Researcher: The target is a bacterial DUF4019 domain-containing protein, possibly just one domain of it: MNEHDGQVDEARAAAEAWLAWVDRGDAHEAWRRASELFRRMVSEEKWRESLERAQLPVGRAVSRTFRSGTYTTELPGAPDGEYVVLEYATTFERKRNGVETVTMQREADGEWRLSGYYIR

The starting antibody Fv, numbered sequentially along each chain, is: VH: QVQLVESGGGSVQPGRSLRLSCEASGFTIRDSVMHWVRQPPGKGLEWVSSINGRWDIIAYADSVKGRFTISRDNARNSLYLQMNSLRLEDTAFYYCAKDPYRKSRGRKVYSYWGQGTLVTVSS VL: QSVLTQPPSASGTPGQRVTISCSGSSSNYGFPLPYWYQQLPGTAPKLLIYRNNNRPSGVPDRFSGSRSGTSASLAISGLRSEDEADYYCAAYLGIFFGEYVFGTGTKVTVL

The two are predicted to dock like this:
């Protein structure tokens, strides 16, 4: 059993709750529910534009399968902290073999919040 | 010993293509964040592109989006920059660099730059 | 696009402390965690500071980084003639990975 499996499970649950806002098309709620660090680094306007640009070629997520979660205390350009990087195999309307990478950050209140989202 | 060696620079006319290579030794590109950074002669540093090898995340500067493509070959431990539709303003030394990012806190922090390869775009 | 602004030059005599500022716009989200590079004439850049105040192995402790608000600083204490170089700040503009931006550069002269 991996030392951080409990934290990965918690972060995964939070990530999937957050992804539901993205799947619904609610960019405002997705941004508002992100970590303080994410909101400070990326304005809501920039988030909306970036999300639209990322989603346009692939369409909506149709199905999603969890692949992996990696607990780490160090990421490029980020402050020291607790992070979980989650990968999903995601079928999109126009891309069958997409990958979603969701980075969750543990904040001071103990909750896991979104600090990164990437589609490839 | 950690080393980065760039190659593939040269002189070309506008609109043509070049492919830059960067061979790494002493660490694996697969687990690294790698950058291409350019510097026009006598001018400052300008970021071009990056790849996070652990999760295959790629970013490009706006000035090169759609024209340049970063890629890697993990078996050869090499990083590439395919540069298409070259313009006069792309003239620069191109550096390959390893970000100090490390896989875990127990590892040494390394940051290395190659010595650069010159790309000249002129008529 | 976002720009990190540095003074074009700074100077000091041997033994003095020189500071170099790096700032974005008043709403620049690329700080809190700057990187600092030294470039000696005719050479590739060398990393001095990563993620605000961390030094890689081999960088002397007379180089230190700090930040306050949307601004960052590199301090060079005990200035030496070999510190005469160009210095660049840099930062990721997105969380852990995104656009990376260099500052405008500062030429440090040792008098």
């Amino acid at each position: 059993m991996n030392e951080h499996d409990g934290q990965v499970d918690e972060a995964r649950a939070a990530a999937e709750a957050w992804l539901a806002w993205v799947d619904r098309g609610d960019a405002h709620e997705a941004w508002r529910r992100a970590s303080e660090l994410f909101r400070r680094m990326v304005s809501e306007e920039k988030w909306r534009e970036s999300l639209e640009r990322a989603q346009l070629p692939v369409g909506r997520a149709v199905s999603r399968t969890f692949r992996s979660g990696t607990y780490t205390t160090e990421l490029p350009g980020a402050p020291d902290g607790e992070y979980v990087v989650l990968e999903y195999a995601t079928t999109f309307e126009r891309k069958r073999n997409g990958v979603e990478t969701v980075t969750m950050q543990r904040e001071a209140d103990g909750e896991w919040r979104l600090s990164g989202y990437y589609i490839r | 010993q950690v080393q980065l060696v760039e190659s593939g620079g040269g002189s070309v006319q506008p609109g043509r293509s070049l492919r830059l290579s960067c061979e790494a030794s002493g660490f694996t590109i697969r687990d690294s964040v790698m950058h291409w950074v350019r510097q026009p002669p006598g001018k400052g540093l300008e970021w071009v592109s990056s790849i996070n090898g652990r999760w295959d995340i790629i970013a490009y500067a706006d000035s090169v989006k759609g024209r340049f493509t970063i890629s890697r070959d993990n078996a050869r431990n090499s990083l590439y920059l395919q540069m298409n539709s070259l313009r006069l303003e792309d003239t620069a030394f191109y550096y390959c660099a390893k970000d100090p990012y490390r896989k875990s806190r127990g590892r040494k922090v390394y940051s290395y730059w190659g010595q650069g390869t010159l790309v000249t775009v002129s008529s | 696009q976002s720009v990190l602004t540095q003074p074009p030059s700074a100077s000091g005599t041997p033994g003095q402390r020189v500071t170099i500022s790096c700032s974005g716009s008043s709403s620049n989200y690329g700080f809190p965690l700057p990187y600092w590079y030294q470039q000696l004439p005719g050479t590739a850049p060398k990393l001095l500071i990563y993620r605000n105040n961390n030094r890689p192995s081999g960088v002397p402790d007379r180089f230190s980084g700090s930040r306050s608000g949307t601004s960052a600083s590199l301090a060079i204490s005990g200035l030496r003639s070999e510190d005469e170089a160009d210095y660049y700040c840099a930062a990721y503009l997105g969380i852990f990975f995104g656009e990376y931006v260099f500052g405008t550069g500062t030429k440090v002269t040792v008098l």

Modeller: All structures and outcomes here are computed, and none has been confirmed by experiment.

Researcher: State how heavy-chain Gly53Ser alters the interaction with the target.

Modeller: The predicted interaction is diminished. Neither glycine nor serine makes steady contact from this CDR-H2 position, though light-chain Tyr29 loses its packing on target Met41. Any effect is probably indirect, and the starting design remains the current lead.

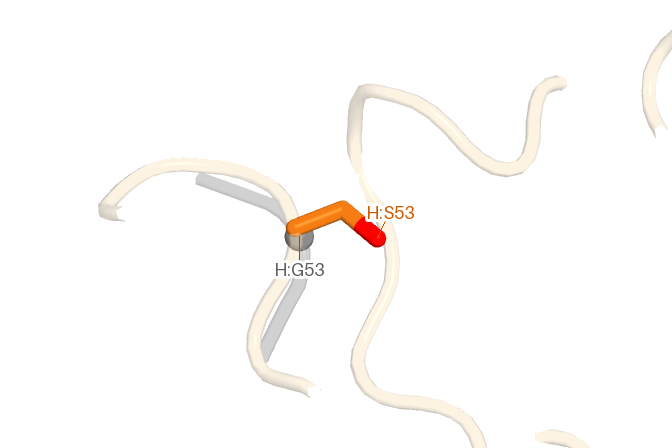
Heavy-chain Gly53Ser is shown with the old residue gray and the new orange; target residues would be blue, but none is close enough to draw. Throughout, dashed lines are the polar contacts of just the one model drawn; the text goes by what most predictions agree on, which may be fewer bonds.

Researcher: Tell me if heavy-chain Ile29Ser compromises binding.

Modeller: Yes, predicted binding is severely compromised. Neither residue holds a target contact, and light-chain Phe96 comes off target Thr103. That hardly explains so large a drop; perhaps the hydrophobic isoleucine supports CDR-H1 from within.

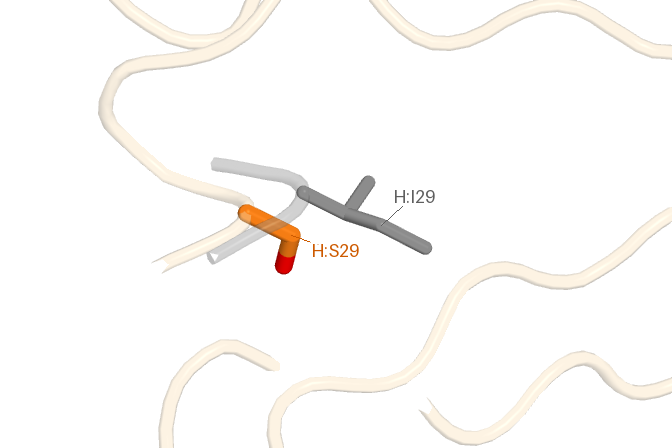
Heavy-chain Ile29Ser has no target residue close enough to draw.

Researcher: Is heavy-chain Asn52Leu + light-chain Phe31Tyr + light-chain Pro56Leu an upgrade?

Modeller: Yes, a predicted upgrade, and this design becomes the current lead. In CDR-H2, Asn52 only grazed target Pro76, whereas leucine packs against it, a nonpolar side chain suiting a nonpolar ring. Light-chain residue 31 goes from no steady contact to brushing target Met41, and light-chain residue 56 stays out of contact. The leucine on Pro76 is a plausible cause, but the edits come together, so none can take the credit.

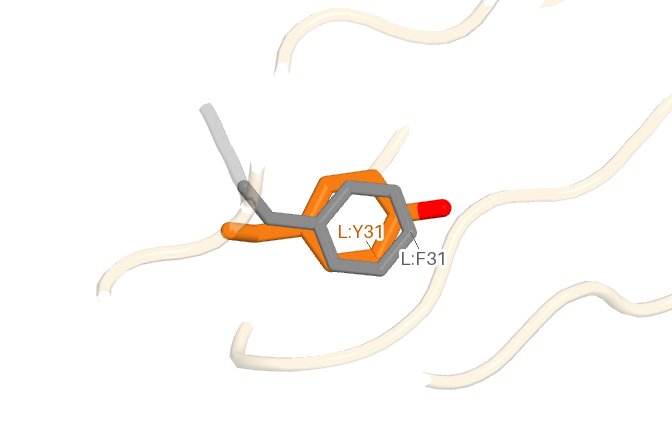
Light-chain Phe31Tyr appears alone, with no target residue near enough to include.

Researcher: How does light-chain Leu33Gly alter the interaction?

Modeller: It is greatly diminished in the prediction. Leu33, in CDR-L1, packs on Ala78 and Pro79 of a target loop, and glycine has no side chain to do so. Light-chain Pro32 takes over those contacts, but heavy-chain Val33 leaves target Pro76 and heavy-chain Trp55 loses its backbone hydrogen bond to target Arg120. The leucine seems to help seat the whole interface.

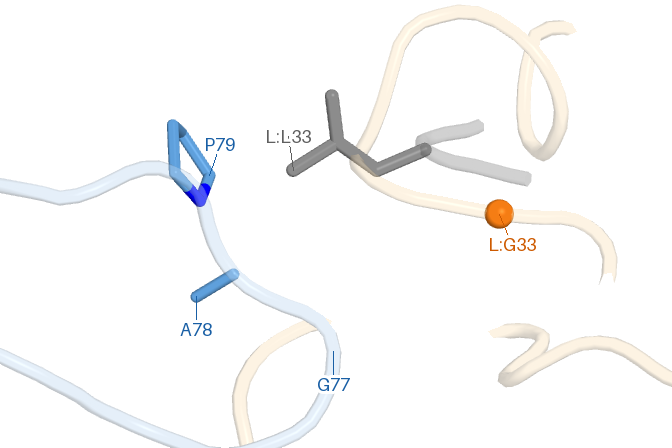
Light-chain Leu33Gly is shown with target Gly77, Ala78 and Pro79.

Researcher: Does light-chain Tyr35Pro compromise binding?

Modeller: Yes, modelled binding suffers badly. This CDR-L1 tyrosine hydrogen-bonds to the backbone of target Gly77. Proline has no hydrogen-bond donor, makes no steady contact and may also distort the local backbone. The antibody shifts, with heavy-chain Trp55 trading target Glu87 and Arg120 for Thr72 and Pro76.

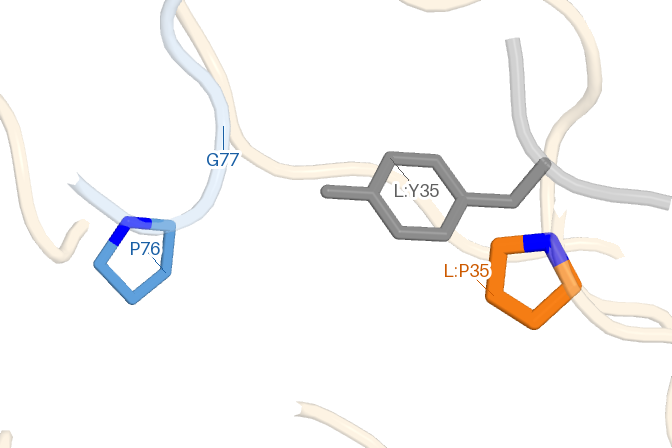
Light-chain Tyr35Pro is shown with target Pro76 and Gly77.

Researcher: Is light-chain Tyr92Asn an upgrade?

Modeller: No, a predicted downgrade. From CDR-L3, the tyrosine covers target Pro76 and Gly77, while the smaller, polar asparagine reaches only Gly77. Light-chain Phe96 also loses target Leu75. A new salt bridge from heavy-chain Arg105 to target Glu74 apparently cannot replace that packing.

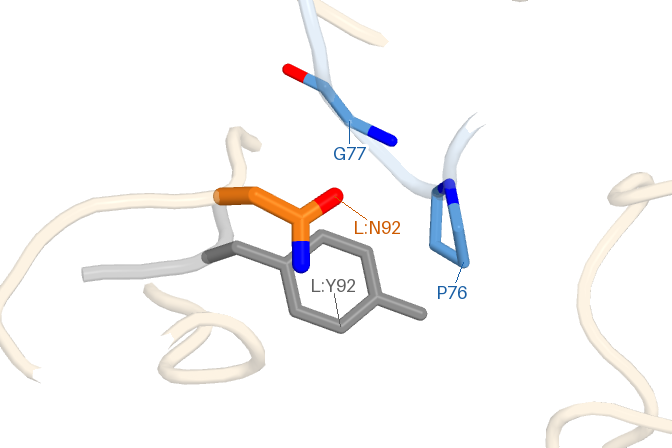
Light-chain Tyr92Asn is shown beside target Pro76 and Gly77.

Researcher: State how heavy-chain Tyr101Pro + light-chain Tyr29Asn + light-chain Tyr92Ile alters the interaction.

Modeller: The computed interaction is much weaker. Heavy-chain Tyr101, in CDR-H3, packed on target Leu75 and Pro76, and light-chain Tyr92 on Pro76 and Gly77; neither replacement holds a contact. Light-chain residue 29, which skimmed target Arg40 and Met41, now skims only Arg40. The antibody also changes position. Stripping two rings from the same target loop probably hurts, though the blame cannot be divided among the edits.

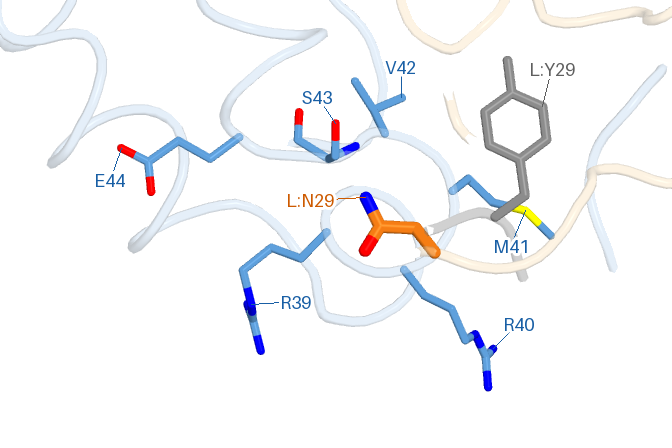
Light-chain Tyr29Asn is shown with the target stretch from Arg39 to Glu44.

Researcher: Tell me if heavy-chain Tyr101Val compromises binding.

Modeller: Yes, binding is expected to weaken. Valine keeps target Pro76 but loses Leu75, and both heavy-chain Leu52 and light-chain Phe96 slip off Pro76. Being hydrophobic seems insufficient here without the tyrosine's reach and flat shape.

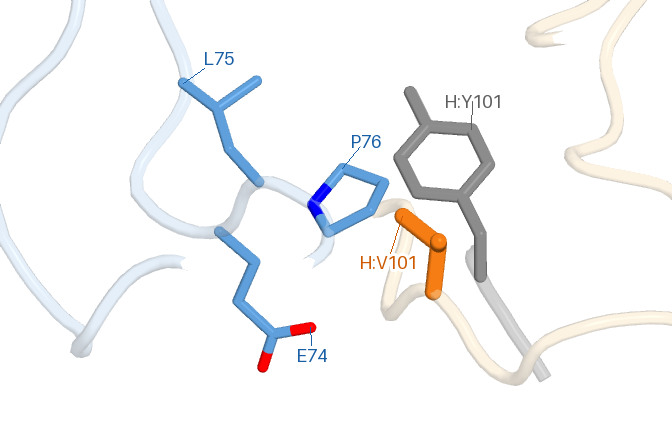
Heavy-chain Tyr101Val is shown with target Glu74, Leu75 and Pro76.

Researcher: Is heavy-chain Gly53Ser an upgrade when made on the current lead?

Modeller: Yes, this time it is a predicted upgrade, and the design becomes the current lead. The serine still makes no steady contact, but heavy-chain Tyr101 now packs on target Glu74, and heavy-chain Arg105 forms a salt bridge with that glutamate. The edit hurt the starting design, so its effect depends on context. The neighbouring heavy-chain Leu52 may matter, but the contacts do not reveal how.

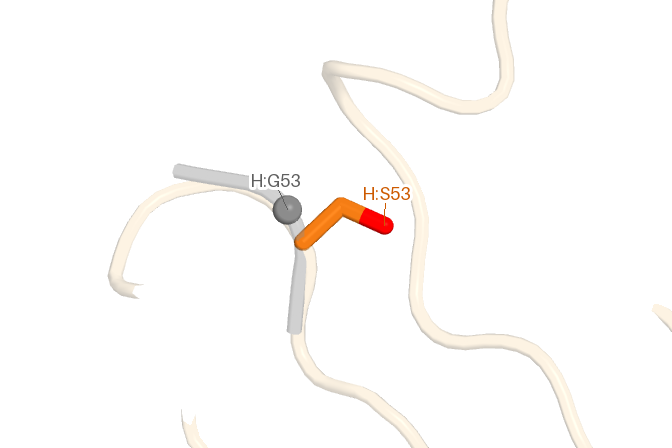
Heavy-chain Gly53Ser is shown with no target residue within drawing range.

Researcher: How does heavy-chain Tyr101Trp + light-chain Asn28Val + light-chain Gly94Phe alter the interaction?

Modeller: It is predicted to be sharply diminished. Heavy-chain Tyr101 covered target Glu74, Leu75 and Pro76, and tryptophan keeps only Pro76. Light-chain Val28 packs on target Val42, Ser43 and Lys46, an area the asparagine touched lightly. Light-chain Phe94 reaches target Leu37 and Ala78, where glycine merely brushed Met41. Meanwhile, heavy-chain Leu52 loses target Pro76, and heavy-chain Trp55 loses target Leu75 and Val85. The added bulk may displace established packing, but no single edit is isolated.

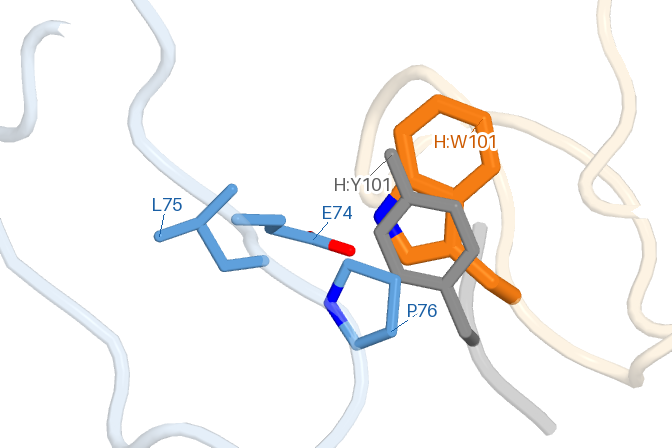
Heavy-chain Tyr101Trp is shown beside target Glu74, Leu75 and Pro76.

Researcher: Does heavy-chain Trp55Tyr compromise binding?

Modeller: Yes, predicted binding drops steeply. This CDR-H2 tryptophan lies across Thr70, Val85 and Glu87 on the target's strands and reaches Leu75 in its loop. Tyrosine retains Val85, Glu87 and the backbone hydrogen bond to target Arg120, but gives up Thr70 and Leu75. Heavy-chain Ile58 also loses its backbone hydrogen bond to target Tyr118. This broad surface appears to favor the larger ring system.

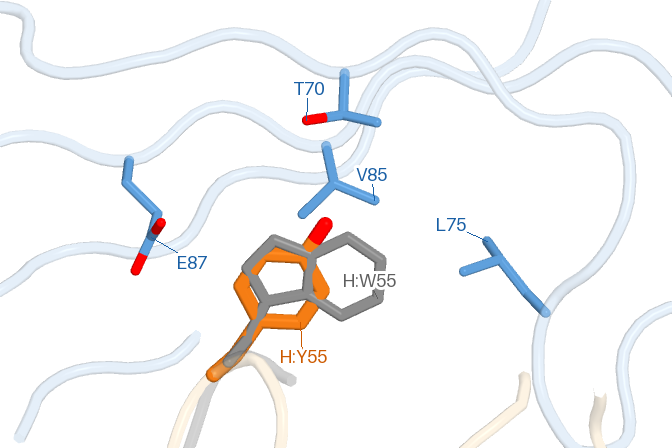
Heavy-chain Trp55Tyr is shown with target Thr70, Leu75, Val85 and Glu87.

Researcher: Is heavy-chain Trp55Tyr + light-chain Phe97Thr an upgrade?

Modeller: No, a predicted downgrade, though milder than Trp55Tyr alone. The tyrosine again misses target Thr70 and Leu75, and threonine gives up the packing that Phe97 made from CDR-L3 on target Pro76. Light-chain Ile95 and Phe96 gain target Ala78 and Val85, respectively. That rearrangement might soften the loss, but it does not show that Phe97Thr would help alone.

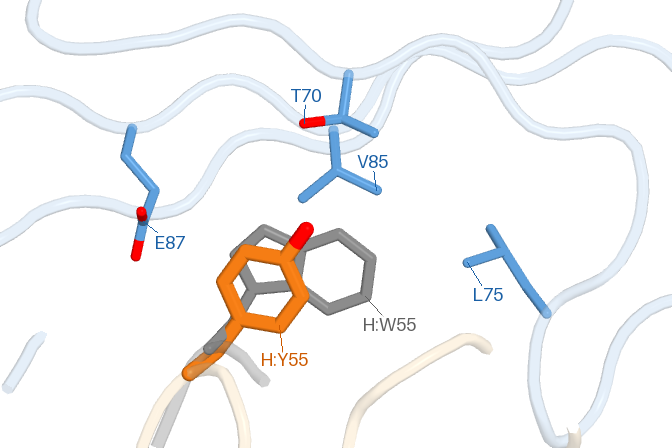
Heavy-chain Trp55Tyr, one edit of the pair, is shown with target Thr70, Leu75, Val85 and Glu87.

Researcher: State how heavy-chain Asp56Gly alters the interaction.

Modeller: The modelled interaction is diminished. The CDR-H2 aspartate packs against target Arg120, and in the starting design it also formed a salt bridge there. Glycine makes a backbone hydrogen bond to that arginine instead, which probably cannot make up for the missing side chain and its negative charge.

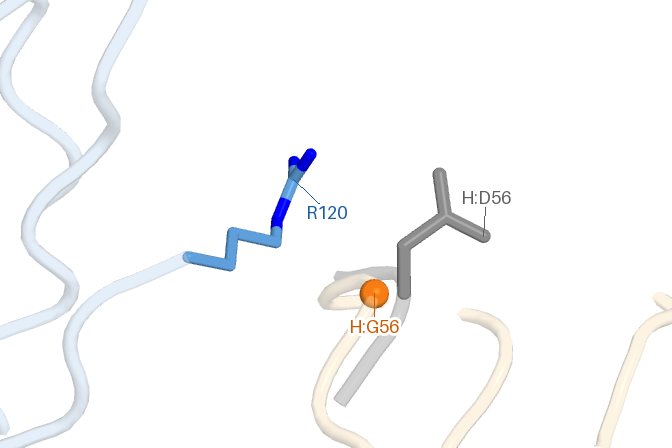
Heavy-chain Asp56Gly is shown with target Arg120.

Researcher: Tell me if light-chain Tyr31Phe + light-chain Ile95Phe compromises binding.

Modeller: It doesn't; binding is predicted to strengthen, making this the current lead. Light-chain residue 31 returns to phenylalanine and only grazes target Met41, where tyrosine had come to pack on Leu37, Met41 and Pro79. In CDR-L3, Ile95 contacted target Leu37, Phe38 and Met41. Phe95 keeps the first two and adds Pro79, Tyr83 and Ser115, so its ring seems to fill a largely hydrophobic site between helix, loop and strands. Light-chain Asn28 also gains a backbone hydrogen bond with target Ser43, though heavy-chain Trp55 loses target Leu75. Either edit could be responsible for the improvement.

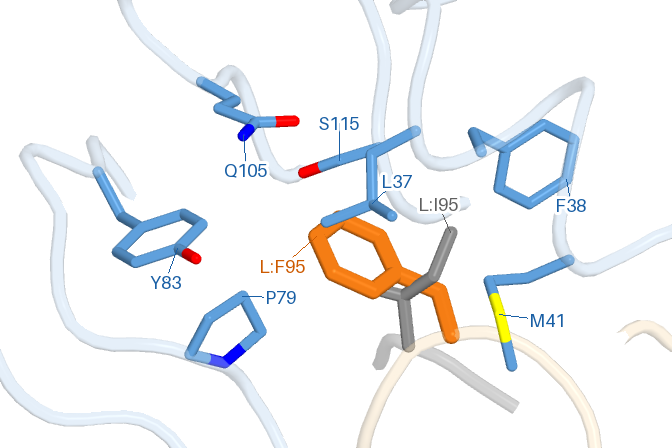
Light-chain Ile95Phe is shown with target Leu37, Phe38, Met41, Pro79, Tyr83, Gln105 and Ser115.

Researcher: Which design is best overall?

Modeller: That last one, which is predicted to bind far better than the start, with a confidently modelled interface. It carries heavy-chain Asn52Leu + Gly53Ser and light-chain Pro56Leu + Ile95Phe: VH: QVQLVESGGGSVQPGRSLRLSCEASGFTIRDSVMHWVRQPPGKGLEWVSSILSRWDIIAYADSVKGRFTISRDNARNSLYLQMNSLRLEDTAFYYCAKDPYRKSRGRKVYSYWGQGTLVTVSS VL: QSVLTQPPSASGTPGQRVTISCSGSSSNYGFPLPYWYQQLPGTAPKLLIYRNNNRLSGVPDRFSGSRSGTSASLAISGLRSEDEADYYCAAYLGFFFGEYVFGTGTKVTVL

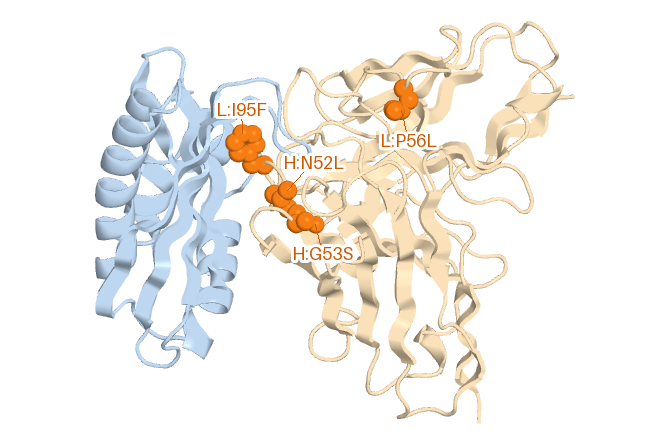
The final complex has the target in pale blue, the binder in pale orange and the side chains that differ from the start as orange spheres.

Researcher: What does this target want from a binder?

Modeller: The predictions favor enclosing the target loop from Glu74 to Asp80. Heavy-chain Tyr101 and light-chain Tyr92 supply flat rings around Pro76, light-chain Leu33 adds nonpolar packing on Pro79, and light-chain Tyr35 hydrogen-bonds to the Gly77 backbone. The loop's acidic ends pair with heavy-chain Arg102 and Arg105 and light-chain Arg51, though those are never varied.

On the target's strands, the predictions favor a broad tryptophan at heavy-chain 55 and an aspartate at heavy-chain 56 facing Arg120. Heavy-chain Leu52 on target Pro76 and light-chain Phe95 by target Leu37 and Phe38 suit their nonpolar surroundings, although each arrives alongside other edits.

The predictions disfavor shrinking the main contact residues, putting proline at light-chain 35 or assuming that more bulk always helps. Positions without target contacts need care too: heavy-chain 29 favors isoleucine over serine, and serine at heavy-chain 53 helps or hurts depending on the rest of the design.